The target was a bacterial protein of the TerB tellurite resistance family, possibly a single domain of it. Its site was largely helical, with a cluster of aspartates, several hydrophobic side chains and adjoining loops.

Target sequence: MKKSNKSIAGYHLLMLLSSVDGEFSPEEGLKFQEFLADEFPFKIDLDDELDIIATLHPEDWKNHFEFHAQCFYDDSTEDERKSFLEFAKSLIKADEAVTDKEHDYYTMLKKMWKMN

Starting nanobody (VHH) sequence: QVQLVESGGGSVQAGGSLRLSCAASGQTLSDYYSGWFRQAPGKEREGVAALRYSRGITYYADSVKGRFTVSLDNAKNTVYLQMNSLKPEDTALYYCAAKSPYYIGFVLDDRYDYWGQGTQVTVSA

A model of the two together, with the target as the first chain:
């Protein structure tokens, strides 16, 4: 996998968190784009990143998530990681159901970033 | 508002070829993910191939790689599935489907917005 900067890594993490057990709803997409525009200036080609996720076999999702979690960690401050975790929590709750897999990925992120 | 109509199914002997067509109306498919799915009796529907024409992206299930080719004739707004070296295991009802690329998820997962009624492919030994 190619190393990615904080903004690209964050985009991948949010896409996987919001769709790990289901489809990515339009409401989740809107909230996610608003967050990236406000918190992390968004300059990436959305189509490239969307296509990467669309063609990522589900067996590879965990490794993909871990890779980008590390990329984000390497390129972010503790405050940025806290802000990201708060947004990620709100995103997975937006459709009123947090699945076991969403919880597991969110928990993995907190563990990798040494946060509680 | 996308309507999809499949055609081209039929009976063929193992080793043979068929080409399925999926004519679309209502929206141009160039930027959509267009997928082919199949369901054999007593089995779950499974993704076979997917295409996003505007981006030059194709994806195939392992069971059909090298034998099946998905393509789009953009002028006719028609998706094709060329099926070569057919096996009895390919026998199924084949569906054409389409979704916006903004519905994130694995392209062979069957959570697509628009579906055709299906066309039967039967491969005899």

All structures and binding effects described here, however plausible, were computed rather than measured. Residues are numbered sequentially along each chain, not by an antibody scheme.

In the starting model, Arg52 and Arg55 of the binder's CDR2 loop formed salt bridges with the aspartates, and Tyr33 of CDR1 hydrogen-bonded to target Asp51. CDR3 made mostly packing contacts, along with hydrogen bonds to the target's backbone.

Round 1 combined R55L in CDR2 with I104V and F106Y in CDR3, and ranked far lower than the start. No reliable binding arrangement emerged. Leucine could not reproduce the salt bridges from Arg55 to target Asp45, Asp48 and Asp51, a possible cause that could not be separated from the other edits.

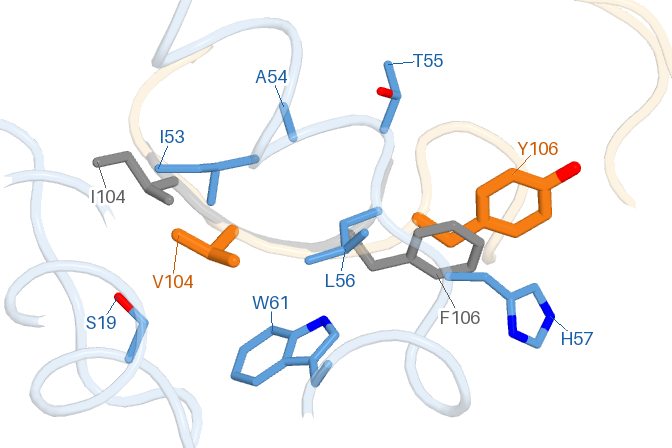
I104V and F106Y near target Ser19, Ile53 to His57 and Trp61, with old side chains gray, new ones orange and target residues blue. In every panel, a dashed line is a polar contact in that particular model; the text follows the consensus of the predictions, so the two can differ.

Round 2 tried Y103R in CDR3, which was predicted to stabilize the complex. The tyrosine had rested against target Pro26, whereas the arginine hydrogen-bonded to the backbone of target Phe24. A long, flexible donor may have suited this loop better than a ring. Nearby, binder Tyr102 gained contact with target Gln33, and binder Ile104 lost contact with target Phe24. This became the best design so far.

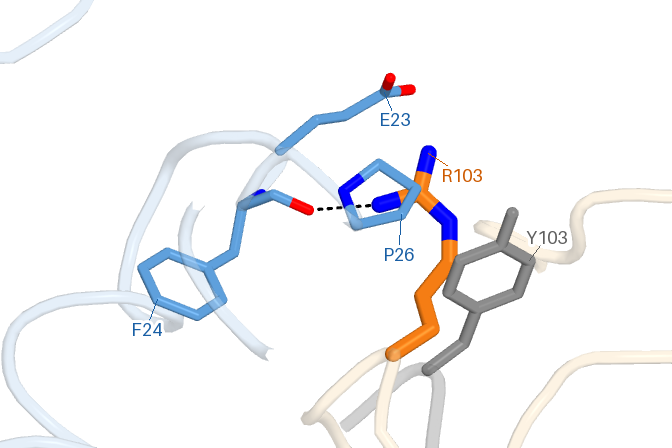
Y103R beside target Glu23, Phe24 and Pro26.

In round 3, the CDR3 edit V107I left the ranking about the same. Both residues lay against target Ala54 and formed a backbone-to-backbone hydrogen bond with it, which needs no particular side chain. Binder Tyr102 lost its contact with target Gln33, and the edit was not kept.

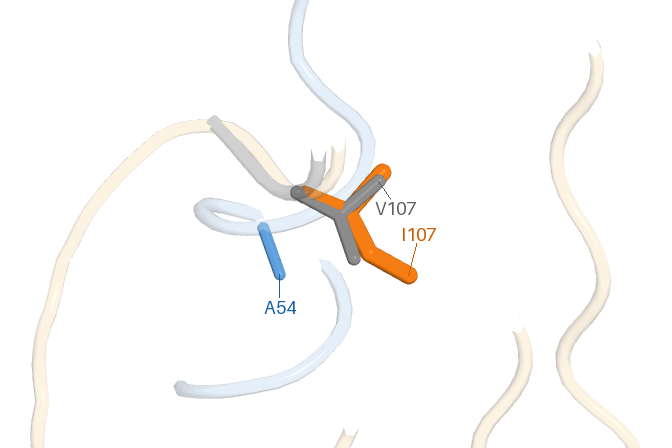
V107I beside target Ala54.

Round 4 introduced F106R, which was predicted to be highly damaging. Binder Phe106 had lain across target Thr55, Leu56, His57 and Pro58, and the variant could not be placed with confidence. A charged, flexible chain was probably a poor substitute for a flat ring on this surface.

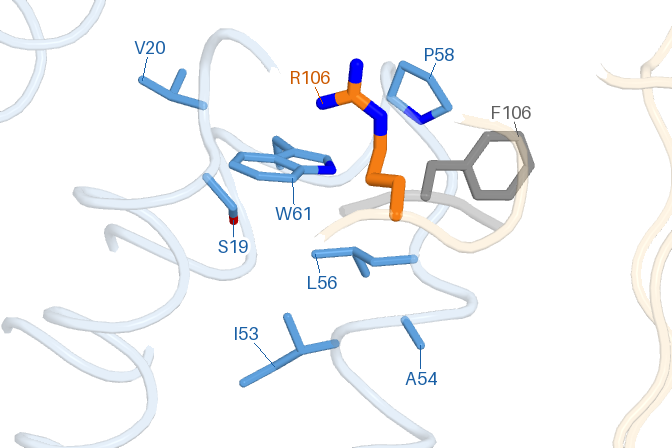
F106R among target residues including Ala54, Leu56, Pro58 and Trp61.

Round 5 tested F106M at the same position and ranked far worse than the best design so far. Its binding geometry was also uncertain. Since methionine is nonpolar, hydrophobicity alone seemed insufficient, and the breadth and rigidity of an aromatic ring probably mattered.

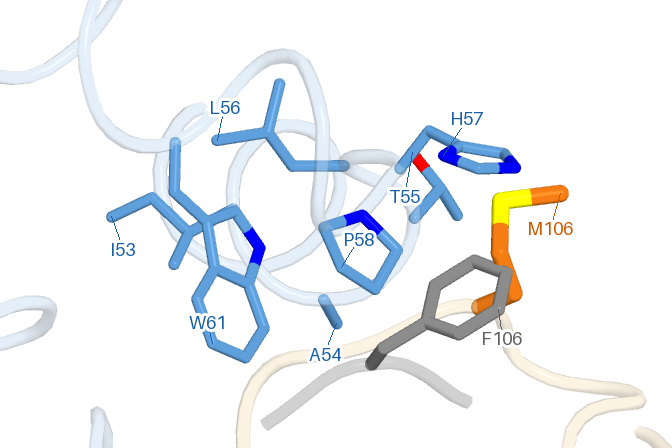
F106M beside target Ile53 to Pro58 and Trp61.

In round 6, I104L was predicted to be tolerated, with little change in rank. In the best design so far, binder Ile104 touched target Met15 and Ser19. Leucine met target Phe24 instead, while binder Val107 picked up target Thr55. Moving the side-chain branch apparently exchanged contacts of similar value, and isoleucine stayed.

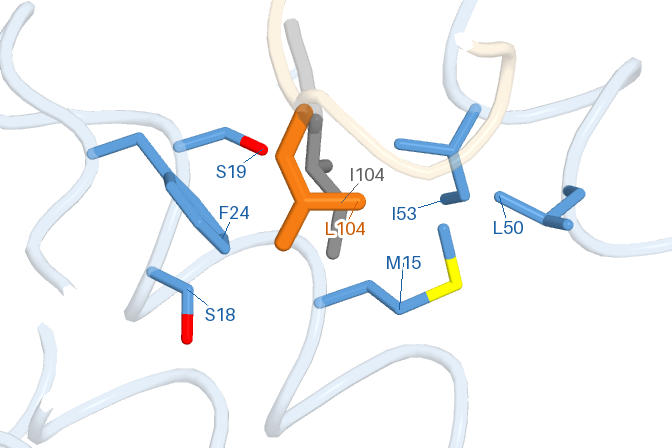
I104L among target Met15, Ser18, Ser19, Phe24, Leu50 and Ile53.

Round 7 made the edit R55N, and the variant was predicted to bind much worse. Binder Arg55 had leaned on target Asp47 and formed salt bridges with Asp48 and Asp51. No dependable model of the new contacts was obtained, but the short, neutral asparagine presumably lacked the charge and reach that suited this acidic patch.

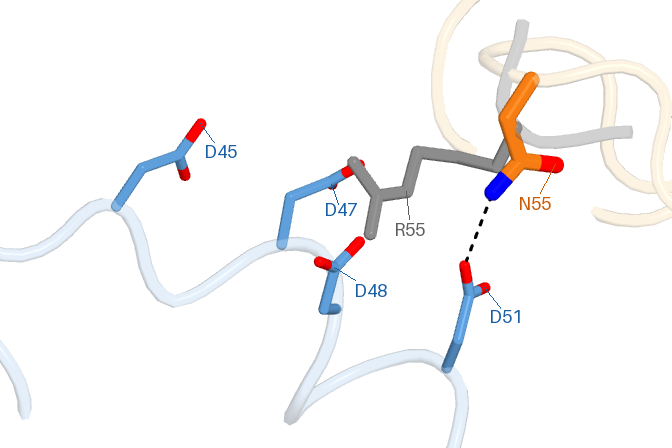
R55N facing target Asp45, Asp47, Asp48 and Asp51.

Round 8 joined R55N with P101I and F106Y in CDR3, and ranked far lower. Binder Asn55 offered a hydrogen bond to target Asp51 in place of the salt bridges. Ile101 packed against target Leu50, which the proline had only grazed, and Tyr106 kept the old ring's contacts except target Leu56. Elsewhere, binder Arg52 and Tyr59 gained hydrogen bonds, while Ile57 and Tyr102 lost packing. Given round 7, the missing arginine could have explained the decline, with the new contacts failing to compensate.

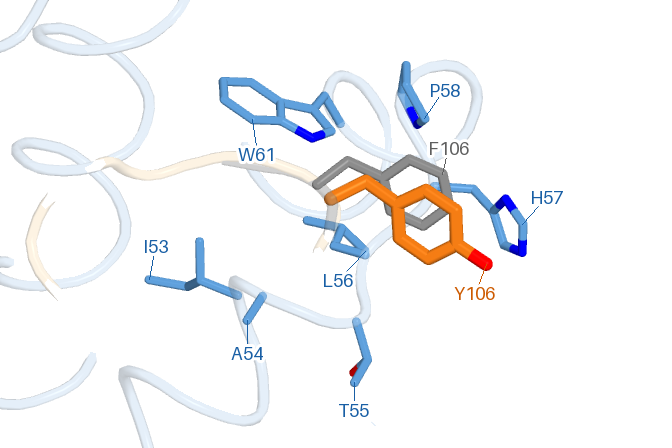
F106Y beside target Ile53 to Pro58 and Trp61.

In round 9, the CDR3 edits P101G, G105V and R111Q were together predicted to destabilize the complex greatly. No convincing bound structure was found. Binder Gly105 had sat just within reach of target Ser19, Ile53, Ala54 and Trp61, where valine might have been crowded. Glycine at 101 could have loosened the loop, and replacing Arg111 endangered its hydrogen bond to the backbone of target Asp21. Any of these could have contributed.

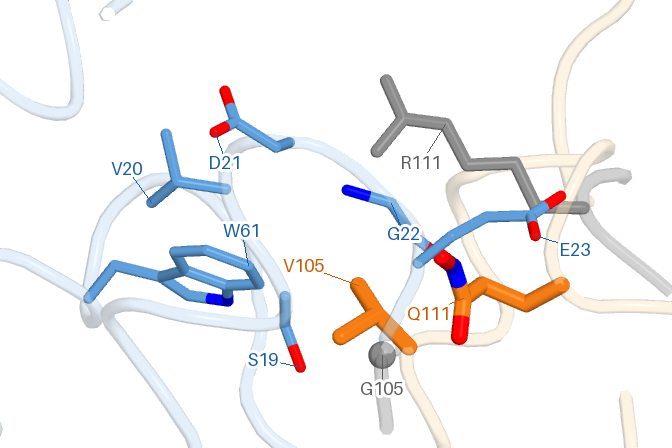
R111Q and G105V near target Ser19 to Glu23 and Trp61.

Round 10 changed all three loops with Y33N, R52H and Y102N, and ranked far worse. Binder Tyr33 had hydrogen-bonded to target Asp51, Arg52 had paired with target Asp47 and Asp51, and Tyr102 had covered target Leu30, Gln33 and Leu50. The shorter replacements may have fallen short of these partners, but their positions were uncertain and no single edit could be blamed.

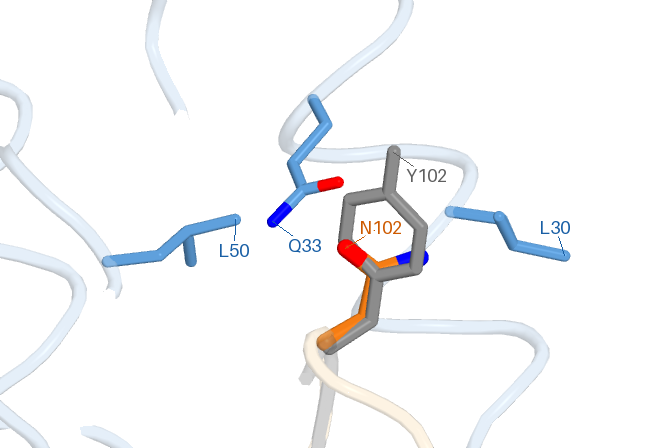
Y102N, overlaid on the earlier design's pose, near target Leu30, Gln33 and Leu50.

Round 11 tested R111D alone, which was predicted to be severely damaging. The arginine had donated a hydrogen bond to the backbone of target Asp21. Although the variant gave no trustworthy pose, an aspartate side chain could not ordinarily donate that bond and might have been repelled by the acidic target residue.

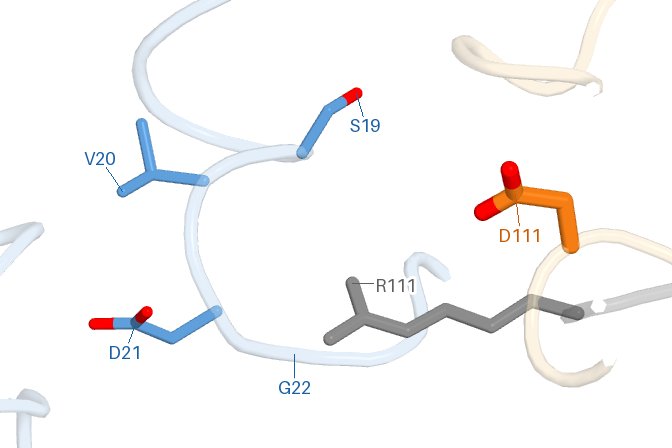
R111D, overlaid on the earlier design's pose, near target Ser19 to Gly22.

In round 12, R111Y ranked far below the best design so far. Its contacts could not be assigned reliably. Tyrosine is large and uncharged, so neither repulsion nor lost bulk could explain both substitutions. More likely, the target's backbone at Asp21 was best served by arginine's flexible reach and positively charged donor group.

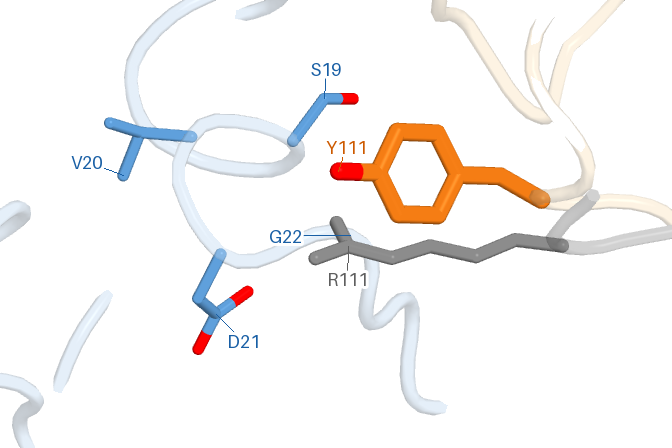
R111Y near target Ser19, Val20, Asp21 and Gly22.

Round 13 combined P101I, Y102H and the reversion R103Y, and was predicted to bind far worse. Binder His102 gave up the tyrosine's packing against target Leu30, Gln33 and Leu50, and Tyr103 lost the backbone hydrogen bond to target Phe24. Both merely brushed Phe24. Ile101 made only glancing contacts, though binder Val107 gained target Thr55. The losses at 102 and 103 offered a likely explanation, with their shares unresolved.

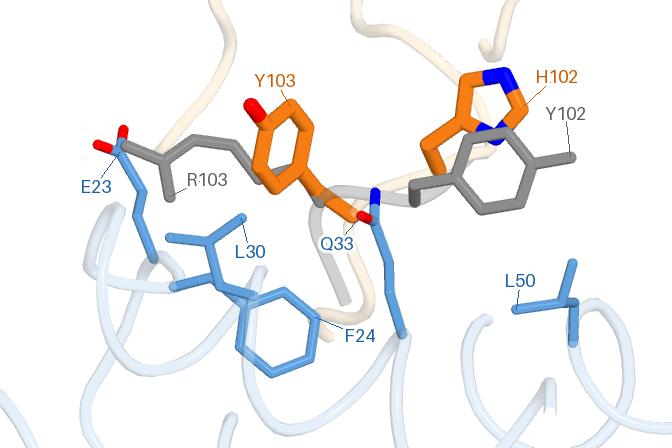
Y102H and R103Y near target Glu23, Phe24, Leu30, Gln33 and Leu50.

Round 14 brought together P101G, I104F and V107R, and ranked much lower. The model settled on no clear arrangement. Glycine may have made CDR3 too flexible, or arginine may have fitted poorly where valine had met target Ala54. The effect of the larger residue at 104 could not be read separately.

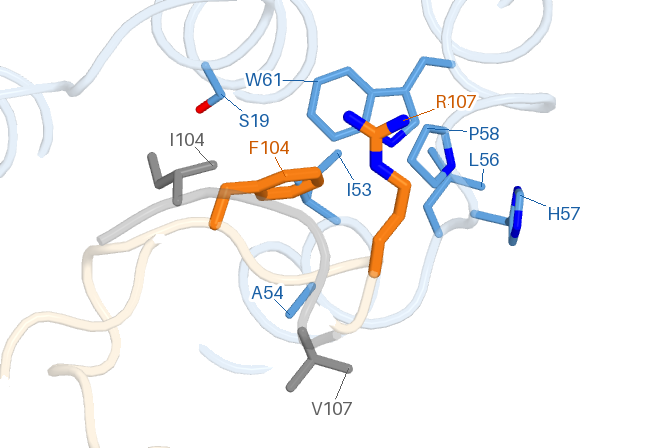
I104F and V107R, overlaid on the earlier design's pose, near target residues including Ser19, Ile53, Ala54 and Trp61.

Round 15 combined I104F, F106Y and V107I, which together were predicted to be advantageous and were kept. Binder Phe104 retained target Met15 and traded Ser19 for Gly29, Phe32 and Leu50, apparently filling a hydrophobic recess more fully. Tyr106 lay on target Leu56, His57 and Pro58 but no longer on Thr55, which Ile107 now reached while preserving its backbone bond to target Ala54. Binder Arg103 also gained packing against target Pro26. The broader contacts of Phe104 were a plausible source of the gain, but that edit was never tested alone. The result also suggested that I104F and F106Y had not been inherently harmful in the earlier combinations.

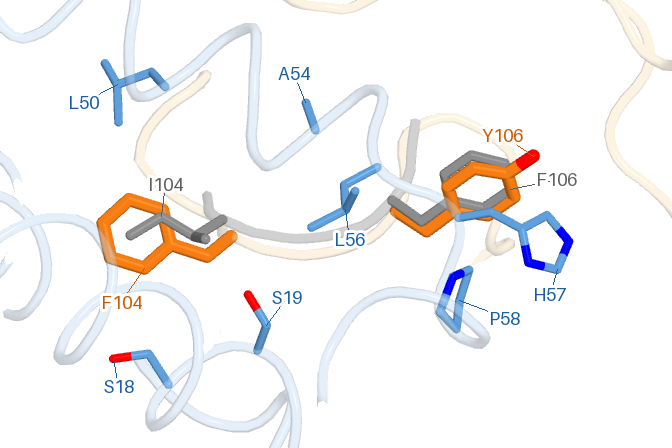
I104F and F106Y among target Ser18, Ser19, Leu50, Ala54 and Leu56 to Pro58.

The best design overall carried Y103R, I104F, F106Y and V107I. It ranked far higher than the start, and its interface was predicted with moderate confidence.

Final sequence: QVQLVESGGGSVQAGGSLRLSCAASGQTLSDYYSGWFRQAPGKEREGVAALRYSRGITYYADSVKGRFTVSLDNAKNTVYLQMNSLKPEDTALYYCAAKSPYRFGYILDDRYDYWGQGTQVTVSA

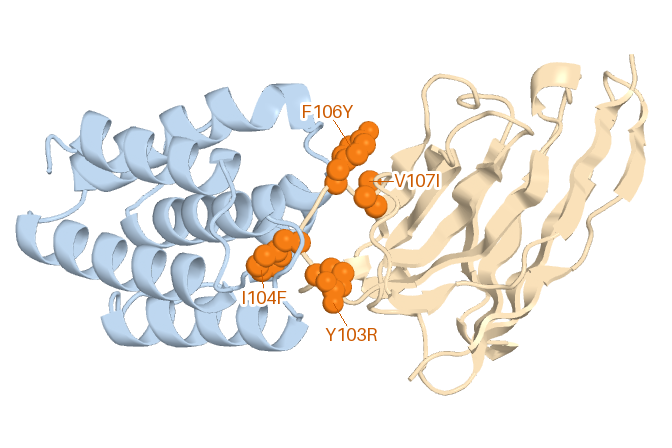
The whole final complex, with the target pale blue, the binder pale orange and side chains that differ from the start as orange spheres.

Taken together, the predictions favored a binder that combined arginines at the target's polar features with aromatic packing from CDR3. Binder Arg55 suited the acidic patch of target Asp47, Asp48 and Asp51, supported by binder Arg52 and Tyr33, which were never edited singly. Arginines at binder positions 103 and 111 supplied hydrogen bonds to the target's backbone at Phe24 and Asp21.

For packing, the predictions favored an aromatic ring at binder position 106, a hydrophobic residue at 104 (phenylalanine in the best combination), and valine or isoleucine at 107. They weighed against arginine or methionine at 106, asparagine at 55, and aspartate or tyrosine at 111. On the weaker evidence of combined edits, they also favored retaining the binder's Pro101, Tyr102 and Gly105 and keeping charge away from position 107.